Researcher: The target is nitrogen regulatory protein P-II from Bacillota, possibly a single domain of it, and the binder is an antibody Fv. Residues are numbered sequentially along each chain.
Target: MNALFLILNETEALNSILEDFVEVGVHGATIIDSQGMGAALTMGDVPIFGGLMRVMHDNNRPYNKVIFTVIKDDRVLDAAVEVVNRHLGDMSKPGVGLMFSVPVNNVWGWTAPVNDD
Starting VH and VL: VH: EVQLVESGGDLVKPGGSLKLSCAASGFTISEDVMSWVRQTPDKRLEWVATIYAQTGSIYYPDTVKGRFTISRDNAKNTLYLQMSSLKSEDTAMYYCTRAEKISKYLPDAMDYWGQGTSVTVSS VL: NIMMTQSPSSLAVSAGEKVTMNCKSSQSLLNSYNQKNYLAWYQQKPGQSPKLLIYWASNRYSGVPDRFTGSGSGTDFTLTISSVQTEDLAVYYCHQDYKLDSQTFGGGTKLEIK

Predicted structure:
Amino acid sequence: MNALFLILNETEALNSILEDFVEVGVHGATIIDSQGMGAALTMGDVPIFGGLMRVMHDNNRPYNKVIFTVIKDDRVLDAAVEVVNRHLGDMSKPGVGLMFSVPVNNVWGWTAPVNDD
Amino acid sequence: EVQLVESGGDLVKPGGSLKLSCAASGFTISEDVMSWVRQTPDKRLEWVATIYAQTGSIYYPDTVKGRFTISRDNAKNTLYLQMSSLKSEDTAMYYCTRAEKISKYLPDAMDYWGQGTSVTVSS
Amino acid sequence: NIMMTQSPSSLAVSAGEKVTMNCKSSQSLLNSYNQKNYLAWYQQKPGQSPKLLIYWASNRYSGVPDRFTGSGSGTDFTLTISSVQTEDLAVYYCHQDYKLDSQTFGGGTKLEIK
């Protein structure tokens, strides 16, 4: 089984990607607000409260999202990668994002649930 | 139109090797799930190998694992099956198959099959 | 491995008759994470390659006549031809790909037209 990681700079695509993930059988994912090294270096200091508001104001989109999910079935993994590619296009272009998978040997605690809504 | 043309089938001795090719046209093989399926002389269908579109993940049944290798050349739009340590039970018609995403993203059943190439393994 | 058993092995009917053939799997083919049955039906006419009829147990592939109906879920599946035509002479195979490393076909049902 694998963990799929998506570093998403085009955050307006987030909801559409998550909806299609559910369609292909990715029923859970973790979303983390994040910042790339390039954005952090160009901002200089990151003050506590007031500086955070100024950073968001001065850089139209200084933050990105990291989405990750553990996928047991490689058929679902293949489809999830296609979901991302169809929404984001050529990911090698600057500013789009990055996606990679990592082998997962063991999972303890949480497992991918069946959607029983 | 969509075409899958298999070639490279031959008569070989047990323990021999053979490489099958499947030339695809009318679609891009890297965008679809590609498989090899064989039909034995008694008309039974047996799955042989699958390669996934986006991840390139590869699957084999235990009967051929370690002896057969599926691969593709995206520049030539061609699928391959490298067979080694051939046995008499590998005698079959070998089909190249495609599973298009009939749903938006999920690969479905094999919707297109080539005409097949014949492999005979006998002494 | 998931065993696929088809019945009957052969049958003969007159044109216009209804035909029902069965496929039984040794394990459920219903995938709990996407709610699909990973069961397909293929038609192989004499001298031809197999052709897809039904995917996900009940969905007709594009261009398949509506006289072909797939039904069932879990372990028991049925292909029905509501009014057999002479061009329906073929062997019909069911197929499962629930497990990625153990895809299997049924032994086939040969349909003949009297």
The structures and binding effects discussed here may be plausible, but all of them are computed, not measured. The first step pairs VH Ala53Gly in CDR-H2 with VH Pro107Gly in CDR-H3. Does this pair reduce binding to the target?

Modeller: Yes, it is predicted to reduce it, and by a large margin, so the starting design stays the reference. There, the backbone of VH Ala53 hydrogen-bonds to target Asp78, and VH Pro107 packs against target Arg75. With both glycines in place, the model gives no reliable placement for either residue. Glycine makes a backbone more flexible, so looser loops are a plausible cause, but the step can't say which mutation matters more.

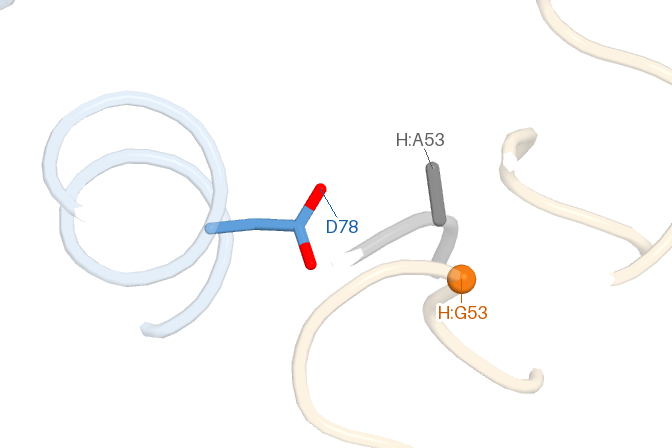
VH Ala53Gly beside target Asp78, with the old side chain in gray, the new one in orange and the target's residues in blue. Throughout, dashed lines are the polar contacts of just the one model drawn; a bond that most other predictions lack is treated as absent in the text.

Researcher: The next step combines VH Tyr59His in CDR-H2 with VL Tyr33Asp and VL Tyr38Met, both in CDR-L1. Is this variant worth synthesizing if my goal is tighter binding?

Modeller: Yes, likely worth it: predicted binding improves, and all three mutations enter the reference. VH His59 keeps the hydrogen bond and packing that Tyr59 has with target Asp74, and nearby VH Ser57 now also bonds to and packs against Asp74. VL Asp33 keeps its backbone hydrogen bond to target His27 but lies near target Asp73, which is also negative. VL Met38 only grazes target Arg75, where Tyr38 packs firmly. Histidine can carry positive charge, which may suit Asp74, but the contacts don't settle which mutation helps.

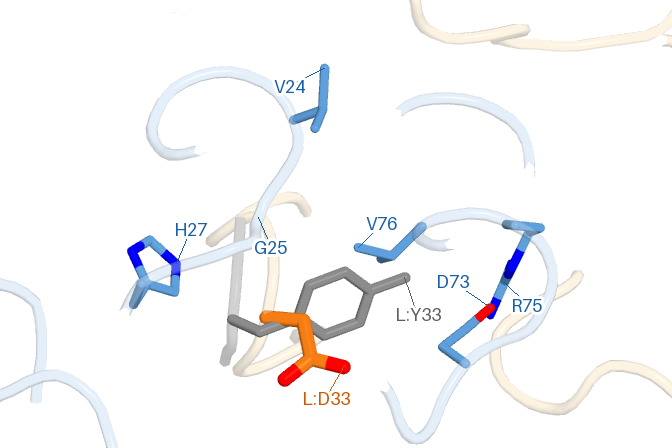
VL Tyr33Asp among target residues Val24, Gly25, His27, Asp73, Arg75 and Val76.

Researcher: Now a single mutation in CDR-H2, VH Thr55Asn. Can it out-bind the reference?

Modeller: No, it is predicted to fall short, and the reference is unchanged. VH Thr55 packs on target Leu77 and Asp78 and hydrogen-bonds to Asp78 through both its side chain and its backbone. Asn55 keeps the backbone bond and the packing on Asp78, but its side chain bonds to the backbone of target Asp74 instead, and the Leu77 contact disappears. VH Ser57 also loses its hydrogen bond to Asp74. Asparagine lacks threonine's methyl group, which probably explains the lost contact with nonpolar Leu77.

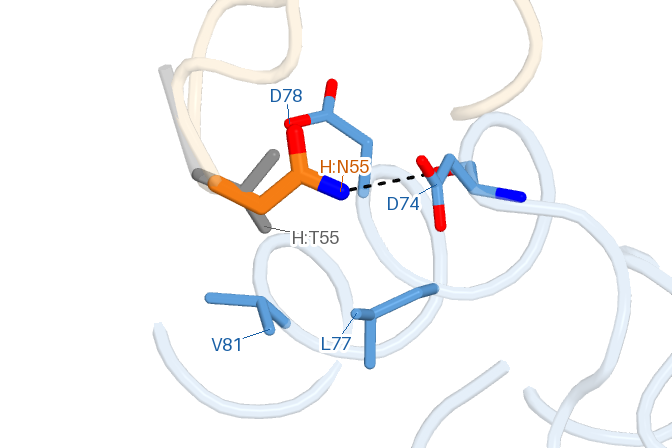
VH Thr55Asn with target residues Asp74, Leu77, Asp78 and Val81.

Researcher: The next step is VL Asn34Leu in CDR-L1, alone. Determine whether binding rises.

Modeller: It rises, according to the prediction, and Leu34 joins the reference. VL Asn34 has no lasting contact with the target, whereas Leu34 lightly touches target Val24, Gly25 and Arg75. VL Asp33 no longer crowds target Asp73, though VL Leu100 gives up its packing there. A nonpolar side chain probably suits the surface around Val24 better than a polar one. The new contacts are slight, so that explanation is tentative, but the gain belongs to this mutation alone.

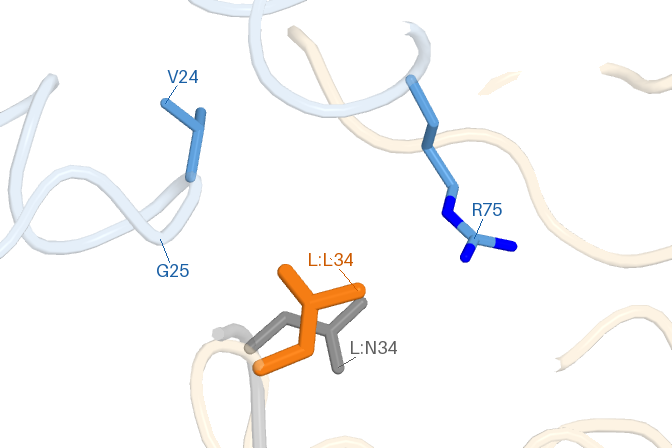
VL Asn34Leu near target residues Val24, Gly25 and Arg75.

Researcher: Next come VH Ser57Arg in CDR-H2 and VL Asn31His in CDR-L1. Were the binder to carry both, how would it fare against the target relative to the reference?

Modeller: Likely better than the reference, so both are carried forward. VH Ser57 hydrogen-bonds to target Asp74 and packs on it. Arg57 forms a salt bridge with Asp74, adds hydrogen bonds to target Asn2 and Ser101, and packs on Leu77 as well. VL Asn31 only brushes target Asp73 and Arg75, while His31 hydrogen-bonds to Asp73. Placing a positive charge beside Asp74 is a reasonable explanation, but the two mutations aren't tested apart.

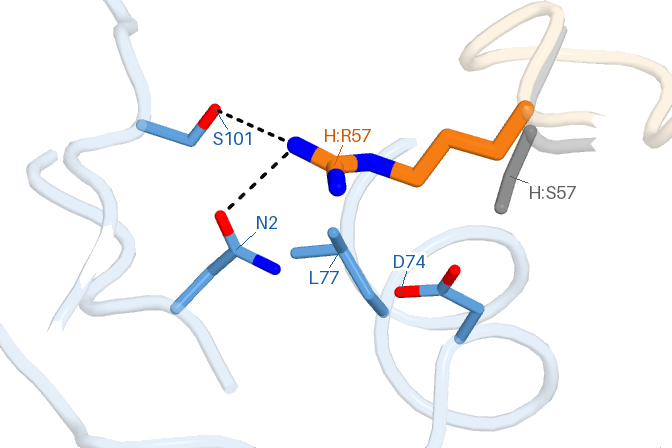
VH Ser57Arg with target residues Asn2, Asp74, Leu77 and Ser101.

Researcher: This step has four mutations: VH Tyr52Phe and VH Ala53Gly in CDR-H2, VL Leu30Ile in CDR-L1 and VL Asp97Asn in CDR-L3. Does the set reduce binding to the target?

Modeller: No, predicted binding holds at about the same level, and the reference stays. VH Phe52 keeps Tyr52's packing on target Arg75 and Asp78 and adds Asp74. VH Gly53 loses the backbone hydrogen bond to Asp78. VL residue 30 has no steady contact in either form. VL Asn97 keeps the backbone hydrogen bond to Arg75 but, being neutral, loses Asp97's salt bridge. Small gains and losses may cancel out. Ala53Gly is evidently not ruinous in every combination.

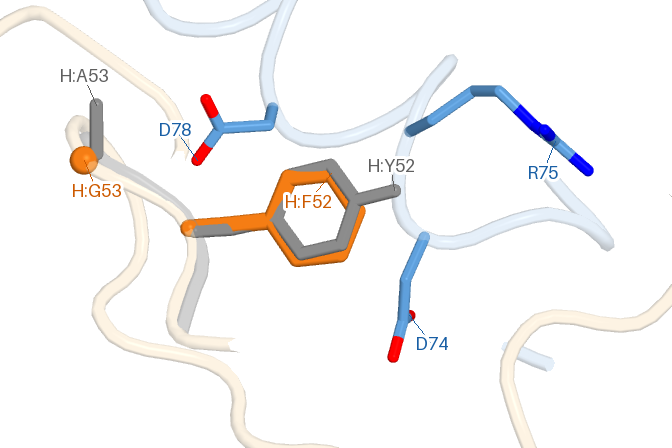
VH Tyr52Phe and VH Ala53Gly facing target residues Asp74, Arg75 and Asp78.

Researcher: The next step restores three starting residues: VH His59Tyr, VL Asp33Tyr and VL Leu34Asn. Is this variant worth synthesizing if my goal is tighter binding?

Modeller: No, it probably binds much worse, and the reference keeps His59, Asp33 and Leu34. VH Tyr59 still hydrogen-bonds to target Asp74 but no longer packs on it. VL Tyr33 keeps the backbone bond to target His27 and trades packing on Gly25 and His27 for packing on Asp73 and Val76. VL Leu34 packs on target Arg75 and Val76, and Asn34 touches nothing steadily. Losing that nonpolar contact probably contributes, in line with the earlier gain from Asn34Leu alone, but the damage can't be divided among the three.

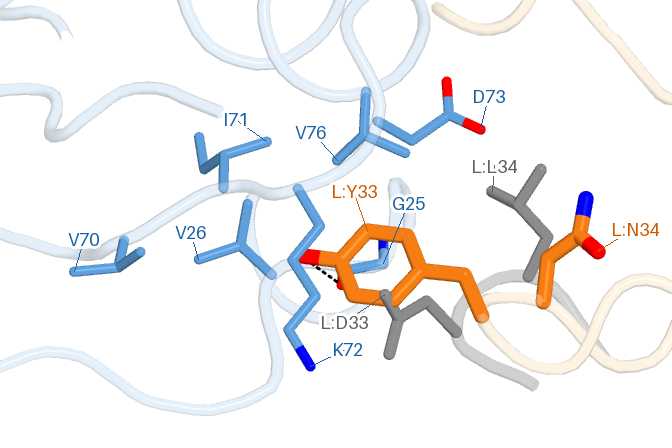
VL Asp33Tyr and VL Leu34Asn, with target residues Gly25, Val26, Val70, Ile71, Lys72, Asp73 and Val76.

Researcher: Now VH Tyr105Leu and VH Leu106Arg in CDR-H3, with VL Tyr98Arg in CDR-L3. Can this variant out-bind the reference?

Modeller: No, it is predicted to tie, so the reference is kept. VH Tyr105 hydrogen-bonds to target Asp20 and packs on Asp20, Val24, Glu82, Val83 and Arg86, while Leu105 packs only on Glu23 and Val24. VH Arg106 swaps Leu106's packing on Val24 for a salt bridge with target Asp78 and packing on Ala79. VH Lys104 also gains a salt bridge with Asp20. VL residue 98 keeps its backbone hydrogen bond to target Arg75. The new charge pairs may make up for the lost tyrosine contacts.

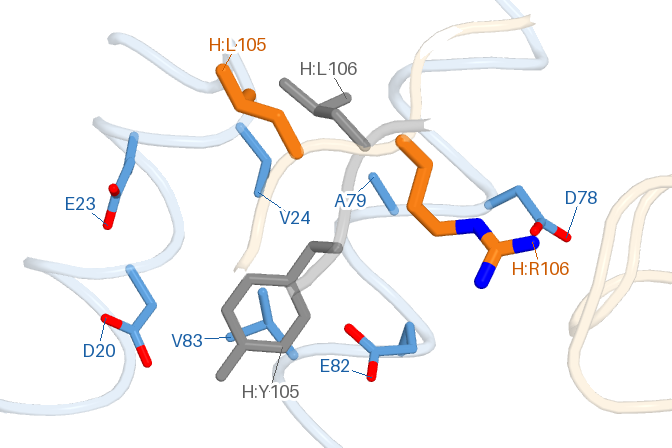
VH Tyr105Leu and VH Leu106Arg with target residues Asp20, Glu23, Val24, Asp78, Ala79, Glu82 and Val83.

Researcher: Next are VH Tyr52Leu and VH Thr55Ser, both in CDR-H2. Determine whether binding rises.

Modeller: No, the prediction has it falling, and the reference stands. VH Leu52 packs on target Asp74 and Asp78 but loses Tyr52's contact with Arg75. VH Ser55 keeps both of Thr55's hydrogen bonds to Asp78 but loses the packing on Leu77 and Asp78. New contacts from VH Gln54 to target Glu82 and from VL His31 to target Asp73 don't compensate. Serine lacks threonine's methyl group and leucine lacks an aromatic ring; either loss could matter, and they aren't separated.

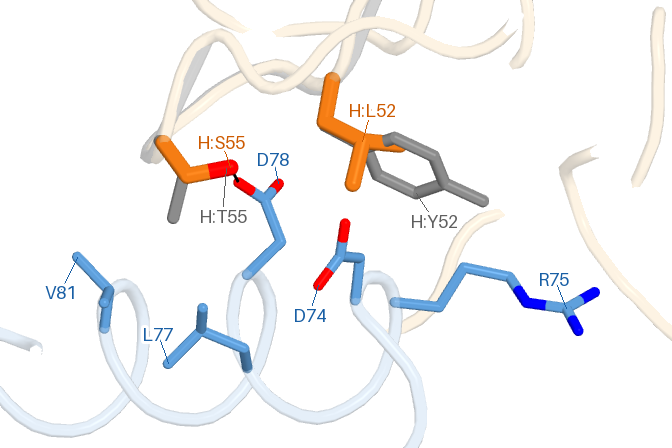
VH Tyr52Leu and VH Thr55Ser with target residues Asp74, Arg75, Leu77, Asp78 and Val81.

Researcher: A single mutation again, VL Gln35Leu in CDR-L1. Were the binder to carry it, how would it fare against the target relative to the reference?

Modeller: Likely on par with the reference, which doesn't change. Neither Gln35 nor Leu35 holds a steady contact with the target. With so little interaction on either side, swapping a polar side chain for a nonpolar one probably has little to act on.

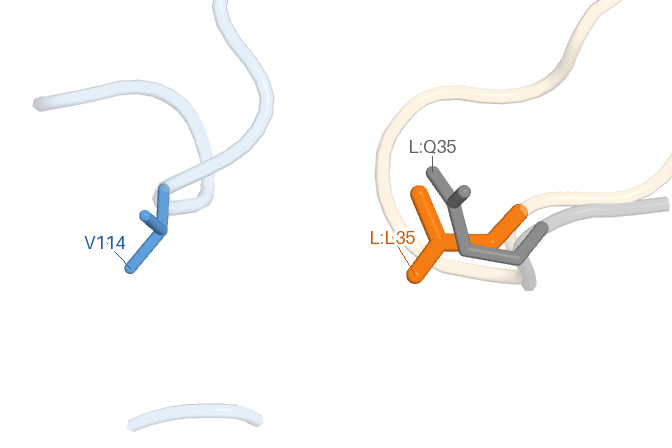
VL Gln35Leu near target Val114.

Researcher: Next door in CDR-L1 is VL Ser32Ile. Does it reduce binding to the target?

Modeller: No, predicted binding holds, and the reference remains. VL Ser32 packs on target Val114, while Ile32 only skims target Pro113. The larger nonpolar side chain finds no better contact, and the lost one seems to count for little.

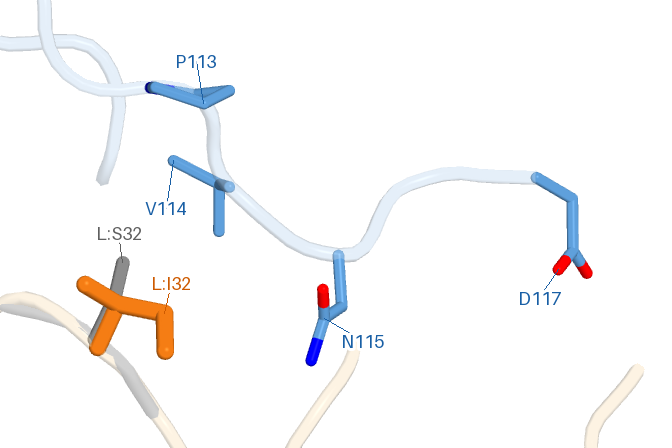
VL Ser32Ile near target residues Pro113, Val114, Asn115 and Asp117.

Researcher: The next step is VL Asp33Ser, also in CDR-L1. Is it worth synthesizing if my goal is tighter binding?

Modeller: Probably not; predicted binding looks unchanged, so Asp33 stays in the reference. Ser33 keeps the backbone hydrogen bond to target His27 but loses Asp33's packing on Gly25 and His27. Meanwhile, VL Tyr98 gains packing on target Asn115 and a hydrogen bond to its backbone. These changes may offset each other, and the negative charge at position 33 doesn't appear essential.

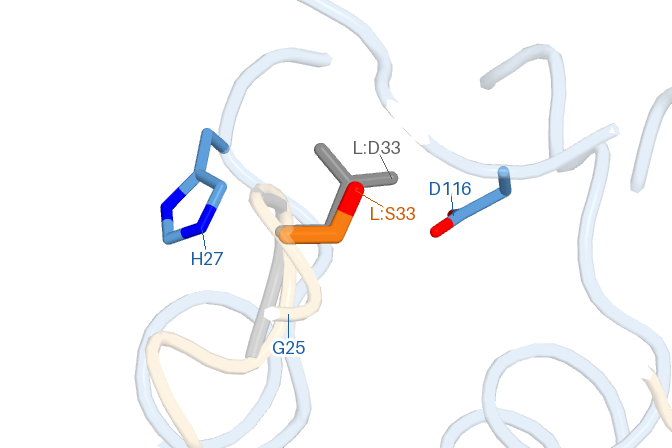
VL Asp33Ser with target residues Gly25, His27 and Asp116.

Researcher: Now VH Arg57Asn in CDR-H2 with VL Tyr98Asn in CDR-L3. Can this pair out-bind the reference?

Modeller: No, it ties in the predictions, and the reference keeps Arg57 and Tyr98. VH Asn57 still hydrogen-bonds to target Asp74 and packs on it, but the salt bridge and the contacts with Asn2, Leu77 and Ser101 are gone. VL Asn98 loses its backbone hydrogen bond to target Arg75. In return, VH Pro107 packs on Arg75 and VL Leu100 on Asp73. Those gains may cover the losses, so Arg57 looks useful rather than indispensable.

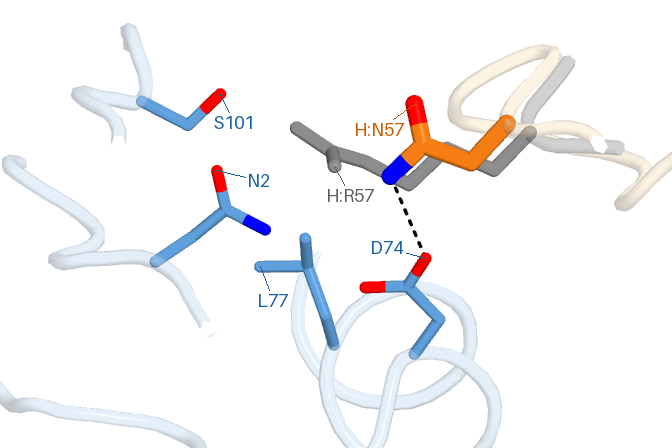
VH Arg57Asn with target residues Asn2, Asp74, Leu77 and Ser101.

Researcher: This step has VH Tyr52Trp and VH Gln54Phe in CDR-H2, VL Gln35Trp in CDR-L1 and VL Asp97Thr in CDR-L3. Determine whether binding rises.

Modeller: It stays flat in the predictions, and the reference is retained. VH Trp52 keeps the packing on target Arg75 and Asp78. VH Phe54 keeps Gln54's backbone bond to Asp78 and its packing on Asp78, Val81 and Glu82, but loses the hydrogen bond to Asn85. VL Trp35 newly packs on target His27 and Asn115. VL Thr97 keeps the backbone bond to Arg75 without Asp97's salt bridge. The large ring at VL 35 may offset the lost polar contacts.

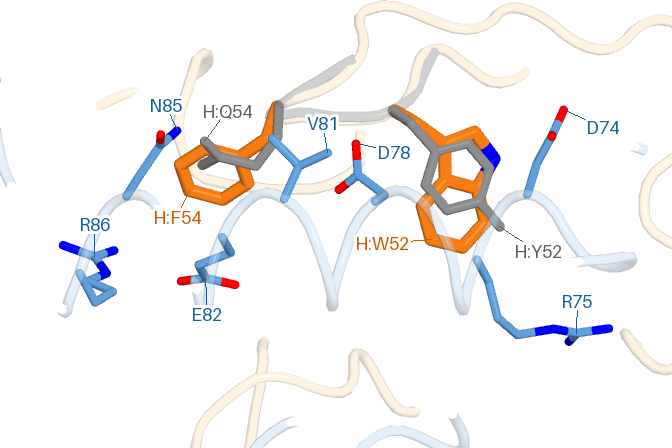
VH Tyr52Trp and VH Gln54Phe with target residues Asp74, Arg75, Asp78, Val81, Glu82, Asn85 and Arg86.

Researcher: Next are VH Tyr52Phe and VH Ala53Pro in CDR-H2, VH Ser103Arg in CDR-H3 and VL Tyr98Leu in CDR-L3. Were the binder to carry all four, how would it fare against the target relative to the reference?

Modeller: Likely better than the reference, so all four are adopted. VH Phe52 keeps the packing on target Arg75 and Asp78. VH Pro53 gives up Ala53's backbone hydrogen bond to Asp78 but packs on that residue. VH Arg103 has no steady contact, where Ser103 grazes target Glu23. VL Leu98 keeps the backbone bond to Arg75, while VL Leu34 loses its packing there. The contacts alone don't explain the gain. Proline's rigidity may steady the loop, but no step isolates it.

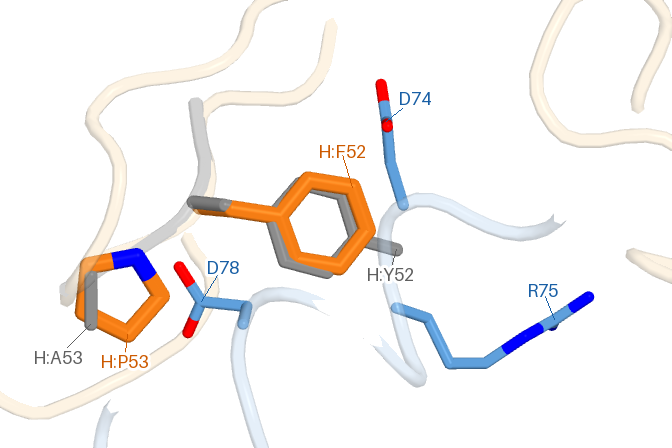
VH Tyr52Phe and VH Ala53Pro with target residues Asp74, Arg75 and Asp78.

Researcher: Which design is the overall best, and what does this target want from a binder?

Modeller: The best is the reference after that step, predicted to bind far better than the starting design.
Final VH and VL: VH: EVQLVESGGDLVKPGGSLKLSCAASGFTISEDVMSWVRQTPDKRLEWVATIFPQTGRIHYPDTVKGRFTISRDNAKNTLYLQMSSLKSEDTAMYYCTRAEKIRKYLPDAMDYWGQGTSVTVSS VL: NIMMTQSPSSLAVSAGEKVTMNCKSSQSLLHSDLQKNMLAWYQQKPGQSPKLLIYWASNRYSGVPDRFTGSGSGTDFTLTISSVQTEDLAVYYCHQDLKLDSQTFGGGTKLEIK

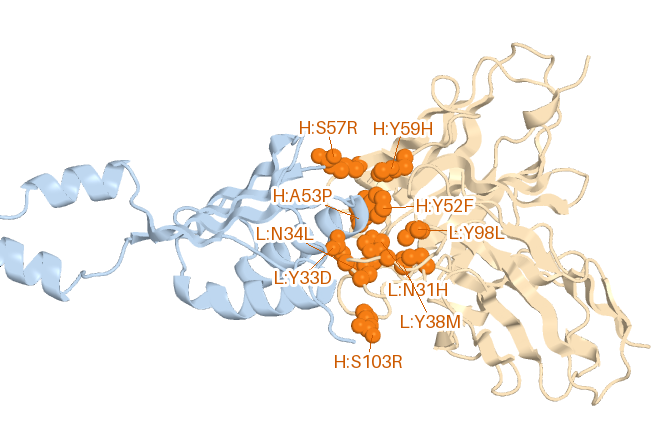
The whole final complex, with the target in pale blue, the binder in pale orange and the side chains that differ from the start shown as orange spheres.

Modeller: The predictions favor a CDR-H2 that fits the target's acidic stretch around Asp74 and Asp78. VH 55 wants threonine, with both its hydroxyl and its methyl group: asparagine alone is predicted to weaken binding, and serine appears in a weaker pair. VH 52 suits an aromatic residue, since tyrosine, phenylalanine and tryptophan all keep the Arg75 contact and leucine does not. Arginine at VH 57 and histidine at VH 59 suit Asp74, though neither is tested alone and Asn57 appears in a tie.

In CDR-L1, VL 34 wants a nonpolar side chain; leucine there has the clearest support. VL 32, 33 and 35 tolerate the single changes tried. The salt bridge from VL Asp97 to Arg75 seems replaceable, as both sets without it tie. In CDR-H3, Tyr105 makes broad contacts, yet a set with leucine there and arginine at 106 also ties. VH Lys101 pairs with target Glu82 but is never varied.

What to avoid is a polar residue at VL 34, the loss of threonine's packing at VH 55 and, more tentatively, glycine at VH 53 and 107 together.